# Mutating a minibinder against YhcF

The target is YhcF, a GntR-family DNA-binding transcriptional regulator from the Terrabacteria group.

Target sequence: MLDLDGDLPIYQQIRDQVVAAIATGELAAGDALPSTRQLGADLAINFHTVSKAYDLLRSEGLIRINRKSGAVVRRDPNSGPVEAGIVDGWRIRLRALLAEAVAHGMSEADIRSHVESESRELRTTERAPR

Starting binder sequence: DERARRERVIFLAVRRRIERRRRAAGAASRQQRAYFSLLLSLAPLLIANAGRFDPEDVPAVSDEEYEEALRALQ

Here is the predicted structure of the unmutated complex.
């Protein structure tokens, strides 16, 4: 697989993996995340890199950070209606992705097919109540 | 690139350590399973980014872990 994310900052890539885990149900609302220091130690990387990723996740409303309990997943697909403001921000990023696809010559049909396929992959992962 | 190779070996060693810890945990709670799953999803990302870290940001693993991972690459 060519790594289209290869030029992204490492903390962004860590953030993306946590988001994917929430979307697929591997992480659920209420799940504890390790402290930035613990995760950094376990991965053999500087905890500041992990902290940047957690800061993104917190600012996006997906985790909350508590001095005593560390980080906890705040929302997952089963947490009810999308919160105000989320769709607007998401649509801005979606437009940027669509523009890239169009600029590279992807047809409307190709774009729709890829969106359907990627969305289906996220839904086939177990999301059973915990 | 020697730095990229060294970091790749370090992160492979980290992945192997995570795998061993997961197996040793046995019947893990849901939270423990989620934690190991997250670690294992992140390890390939670190391997793919070998060479992009400042040297001080990737602490060494033990010589034993390093050599074990190096052998596994061969």
């Amino acid at each position: 697989m060519l790594d289209l994310d290869g030029d992204l900052p490492i903390y962004q890539q860590i953030r993306d993996q946590v988001v994917a885990a929430i979307a697929t149900g591997e992480l659920a609302a209420g799940d504890a995340l390790p402290s930035t220091r613990q995760l950094g130690a376990d991965l053999a990387i500087n905890f500041h890199t992990v902290s940047k990723a957690y800061d993104l996740l917190r600012s996006e409303g997906l985790i909350r950070i508590n001095r005593k309990s560390g980080a906890v997943v705040r929302r997952d697909p089963n947490s009810g209606p999308v919160e105000a403001g989320i769709v607007d921000g998401w649509r801005i990023r979606l437009r940027a992705l669509l523009a890239e696809a169009v600029a590279h010559g992807m047809s409307e049909a190709d774009i729709r097919s890829h969106v359907e396929s990627e969305s289906r992959e996220l839904r086939t992962t177990e999301r059973a109540p915990r | 690139d020697e730095r990229a190779r060294r970091e790749r070996v370090i992160f492979l060693a980290v992945r192997r350590r995570i795998e061993r810890r997961r197996r040793a945990a046995g019947a893990a709670s849901r939270q423990q399973r989620a934690y190991f799953s997250l670690l294992l999803s992140l390890a390939p990302l670190l391997i793919a980014n070998a060479g992009r870290f400042d040297p001080e940001d990737v602490p060494a693993v033990s010589d034993e872990e390093y050599e074990e991972a190096l052998r596994a690459l061969q």

All structures and outcomes here are computed predictions, and none has been tested by experiment.

Mutant 1. When F53R is put into the starting binder, the first baseline, predicted affinity falls sharply. The binder's loop residue F53 rests against target I10 and I45, whereas the arginine mutant cannot be placed reliably on the target. A charged group probably suits these hydrocarbon side chains poorly. F53 stays.

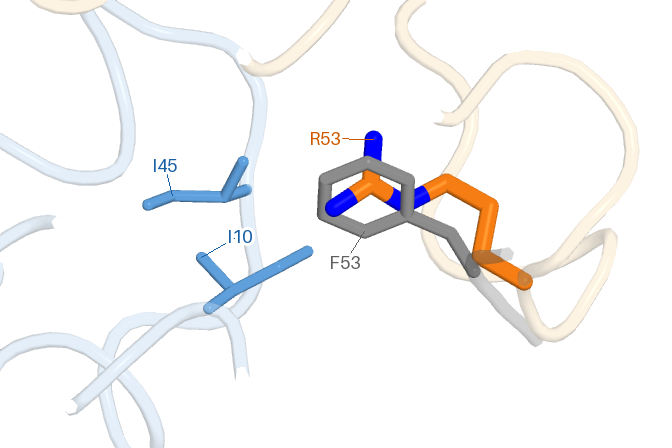
F53R beside target I10 and I45, with the old side chain in gray, the new one in orange and target residues in blue. These views use one predicted model apiece and draw its polar contacts as dashes; only those that persist from model to model count as bonds in the text.

Mutant 2. In short, R21F is predicted to bind far worse. R21, in the binder's first helix, forms a salt bridge with target D42. Phenylalanine has no charge to pair with that carboxylate, which may be why no convincing complex emerges. The baseline is unchanged.

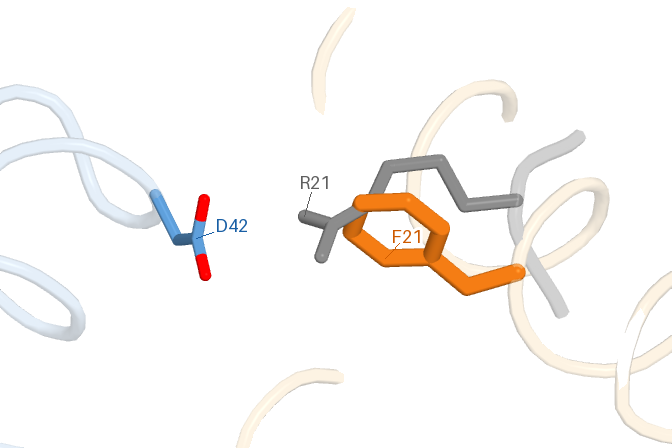
R21F shown with target D42.

Mutant 3. With L46P, the modelled binder appears to bind much less tightly. L46 extends from the binder's second helix to meet target L43 and I45, but with proline the binding arrangement is uncertain. Proline offers less hydrophobic reach and lacks the backbone NH a helix uses, so both packing and fold may suffer. L46 is retained.

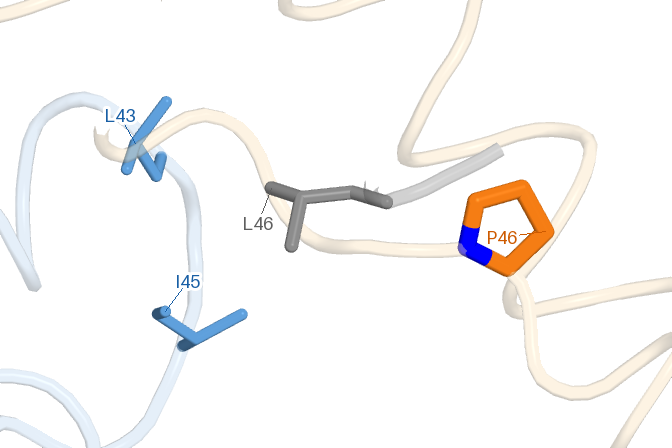
L46P laid onto the baseline's pose, near target L43 and I45.

Mutant 4. For L42I, the computed verdict is an improved binder. Leucine at this second-helix position contacts target I14, Q17, L39 and L43, and isoleucine keeps all but L39. Elsewhere, binder Q31 now meets target D31, and binder L38 meets target Q17. Moving the side-chain branch closer to the backbone may let the helix settle more favorably while staying hydrophobic. L42I joins the baseline.

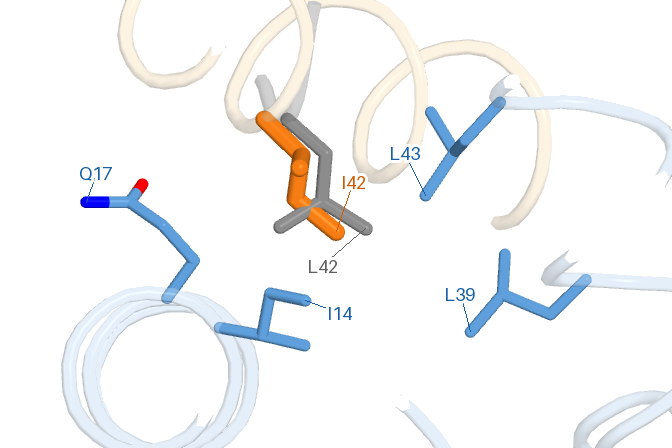
L42I among target I14, Q17, L39 and L43.

Mutant 5. The bottom line on F53I is much poorer predicted binding. In the current baseline F53 touches target I10, while isoleucine finds no steady partner. Binder F11 also loses target I45, and binder D57 loses its packing and backbone pairing with target N46. New contacts from binder Y35 to target D42 and binder D57 to target T49 apparently cannot compensate. The ring may help position the loop in this background, and it is kept.

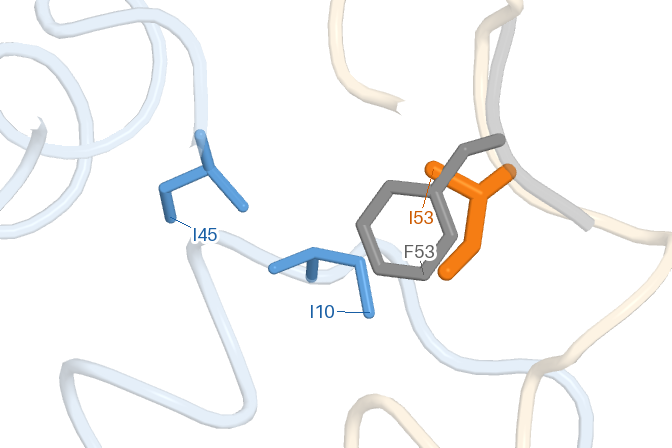
F53I beside target I10 and I45.

Mutant 6. For Y35H, predicted affinity is essentially flat. Histidine, like tyrosine, lies against target P34 from the second helix and hydrogen-bonds to target D42, suggesting that either polar ring can serve. Binder L39 gains contact with target L39 and binder R52 with target D7, while binder Q31 loses target D31. The mutation is not carried forward.

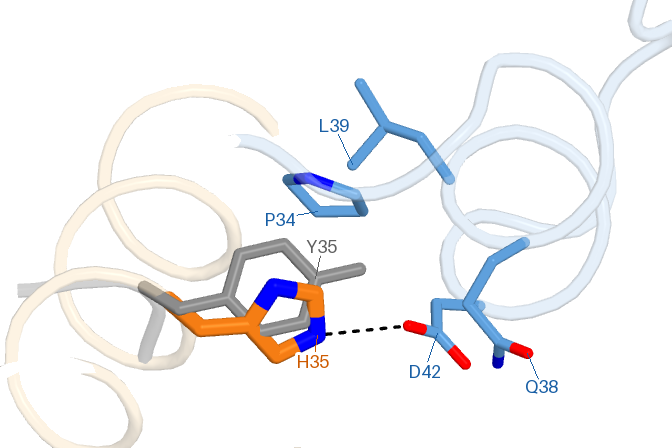
Y35H with target P34, Q38, L39 and D42.

Mutant 7. When R17E is introduced, predicted affinity drops steeply. R17, in the binder's first helix, hydrogen-bonds to the backbone of target A41, and the mutant has no well-defined placement. Glutamate cannot donate that bond and would bring negative charge near target D42, either of which could explain the loss. R17 stays.

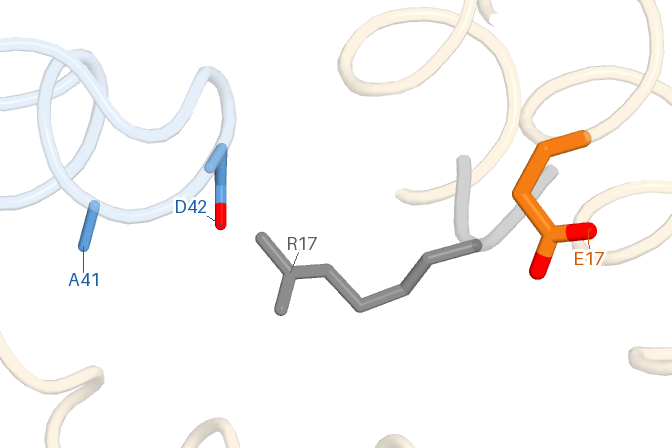
R17E laid onto the baseline's pose, near target A41 and D42.

Mutant 8. Put briefly, I42F is expected to bind far worse. Binder I42 fits among target I14, Q17 and L43, but phenylalanine yields no dependable complex. Since leucine is accommodated and isoleucine does better, the site seems to select for shape as well as hydrophobicity, and a rigid ring is probably too large. The baseline keeps I42.

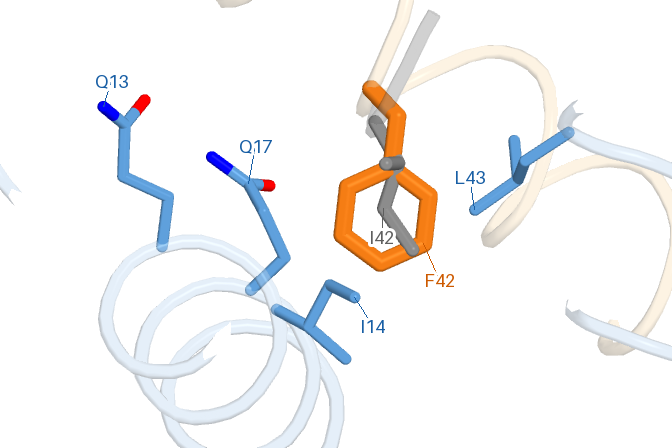
I42F among target Q13, I14, Q17 and L43.

Mutant 9. With V14L, the binder is predicted to hold the target much less tightly. Both side chains reach target L43 and A44 from the first helix. The losses lie elsewhere: binder F11 and P59 leave target I45, and binder D57 loses its backbone pairing with target N46. The longer leucine may prop neighboring parts of the binder away from the surface. V14 is retained.

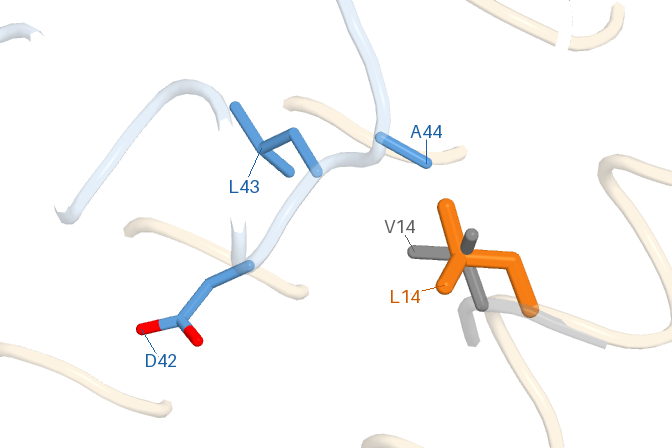
V14L beside target D42, L43 and A44.

Mutant 10. The upshot of P59V is improved predicted binding. The binder's loop proline sits against target A44 and I45. Valine preserves those contacts, reaches target N46 and adds a backbone-to-backbone hydrogen bond with target A44, although binder D57 no longer packs against target N46. Unlike proline, valine has a backbone NH to donate, which plausibly explains the gain. P59V joins L42I in the baseline.

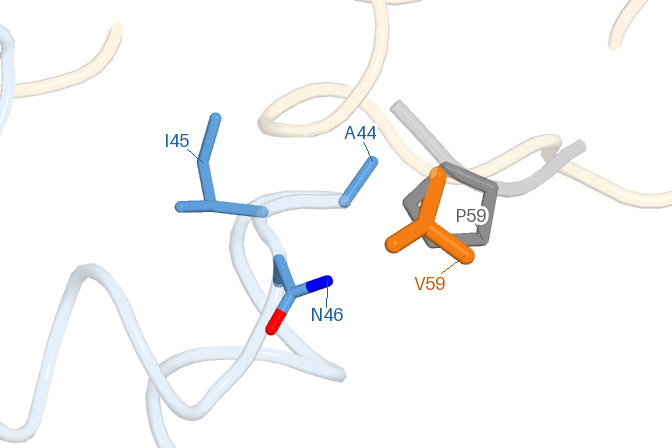
P59V alongside target A44, I45 and N46.

Mutant 11. For F53I, now made in the baseline containing V59, computed affinity stays about level. Phenylalanine rests on target I10, which isoleucine only grazes. The same mutation is very costly in mutant 5, and the backgrounds differ only by P59V. The added backbone bond may secure the loop enough to make the ring less important. With no gain, F53 stays.

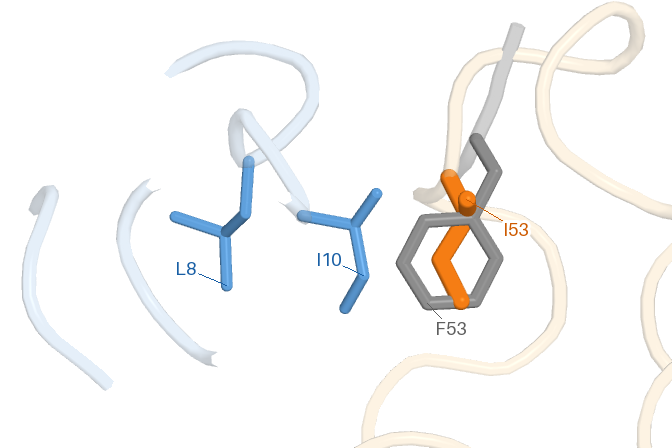
F53I near target L8 and I10.

Mutant 12. When L46F is put into the binder, predicted affinity holds. Phenylalanine keeps leucine's contacts with target L43 and I45 and extends to target I10 and Q13. This position seems to have room for a larger hydrophobic group, but touching more residues brings no evident benefit. The baseline keeps L46.

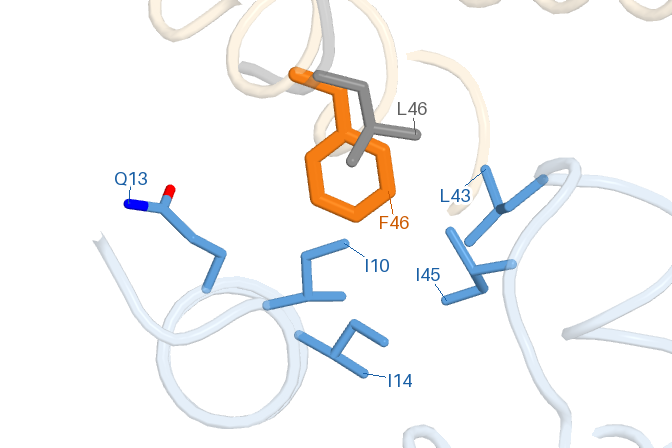
L46F among target I10, Q13, I14, L43 and I45.

Mutant 13. In short, R52N is expected to leave binding much the same. The binder's loop arginine hydrogen-bonds to the backbone of target G6 and leans on target L8, while the shorter asparagine makes no lasting contact. Those interactions probably contribute little, perhaps because ordering a flexible side chain offsets their value. R52 remains.

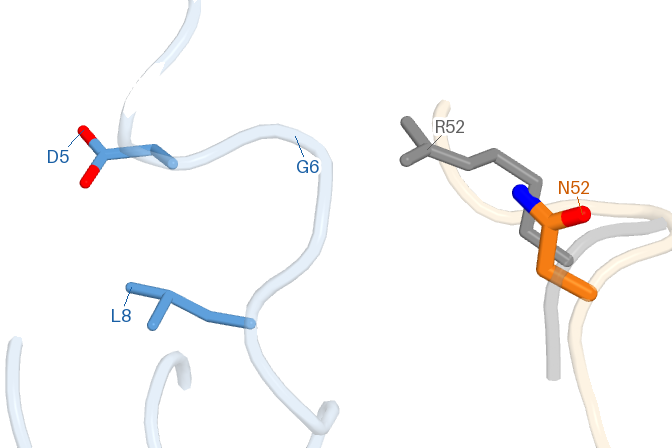
R52N near target D5, G6 and L8.

Mutant 14. With Q31R, the modelled binder appears to bind less tightly. Q31, in the binder's second helix, only brushes target D31 and A32, and arginine retains just a light touch on A32. No salt bridge with target D31 appears. These marginal contacts do not explain the decline, and the mutation is set aside.

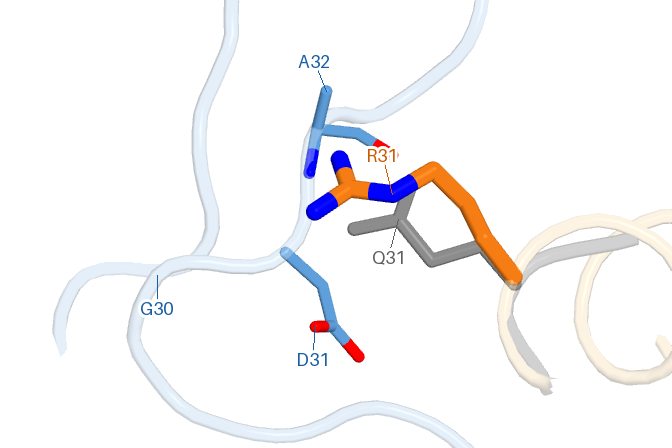
Binder mutation Q31R beside target G30, D31 and A32.

Mutant 15. For R21K, the computed verdict is an equivalent binder. Lysine preserves arginine's salt bridge with target D42. Taken with the large loss for phenylalanine, this suggests that positive charge matters more here than the particular group carrying it. The baseline keeps R21.

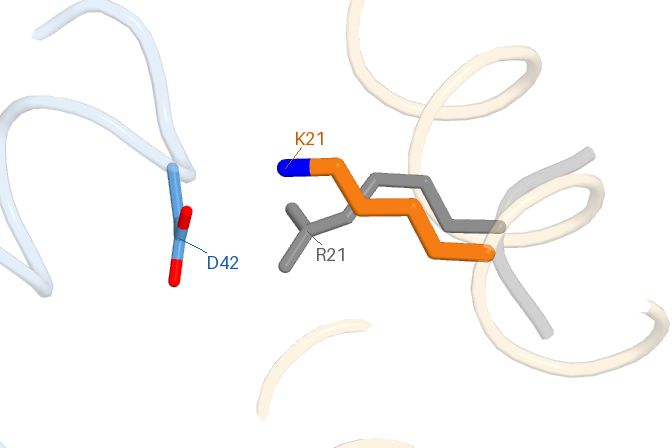
R21K shown with target D42.

Mutant 16. The bottom line on L38K is far poorer predicted binding. L38, in the binder's second helix, lies against target Q17 and V18, while the lysine mutant finds no trustworthy position. Replacing a branched hydrocarbon with a charged chain probably sacrifices packing and makes this surface costly to bury. L38 stays.

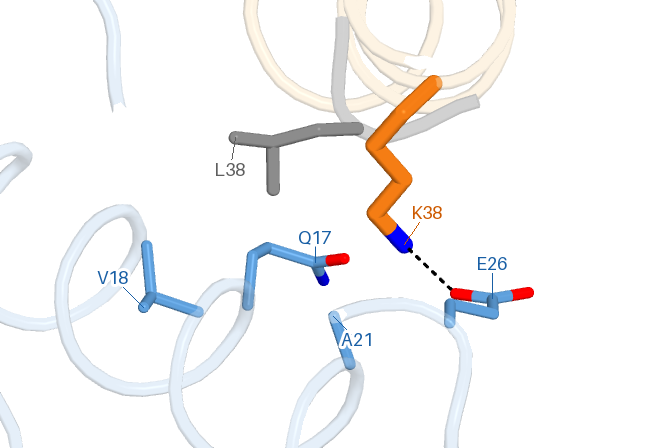
L38K with target Q17, V18, A21 and E26.

The best design overall is mutant 10, which carries L42I and P59V. It has a confidently modelled interface and is predicted to bind far better than the starting binder.

Final binder sequence: DERARRERVIFLAVRRRIERRRRAAGAASRQQRAYFSLLLSIAPLLIANAGRFDPEDVVAVSDEEYEEALRALQ

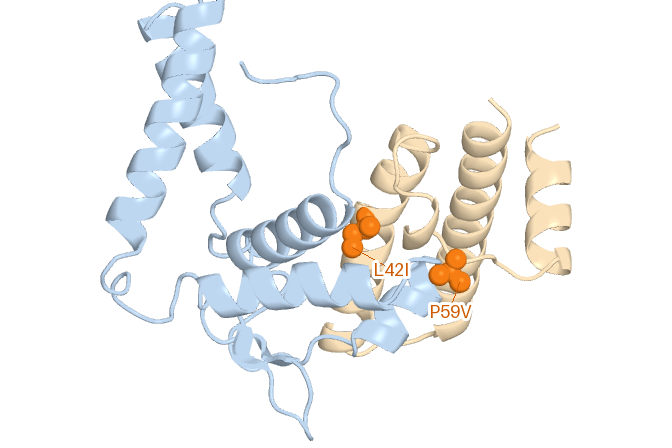
The final complex, with the target in pale blue, the binder in pale orange and side chains that differ from the start as orange spheres.

Against this target, the predictions favor closely fitted hydrophobic side chains over the surface formed by target I10, I14, V18, L43 and I45. On the binder, that means a small valine at 14, leucine at 38, isoleucine at 42, and leucine or phenylalanine at 46. Around target A41 and D42, they favor arginine at binder position 17, a positive charge at 21 and a hydrogen-bonding ring at 35. In the binder's loop they favor valine at 59, whose backbone pairs with target A44. With that in place, position 53 accepts phenylalanine or isoleucine, and the contacts of R52 appear dispensable.

The predictions argue against extra bulk at binder positions 14 and 42, positive charge at 38 or 53, proline at 46, arginine at 31, and replacing the basic residues at 17 and 21 with acidic or hydrophobic ones, respectively.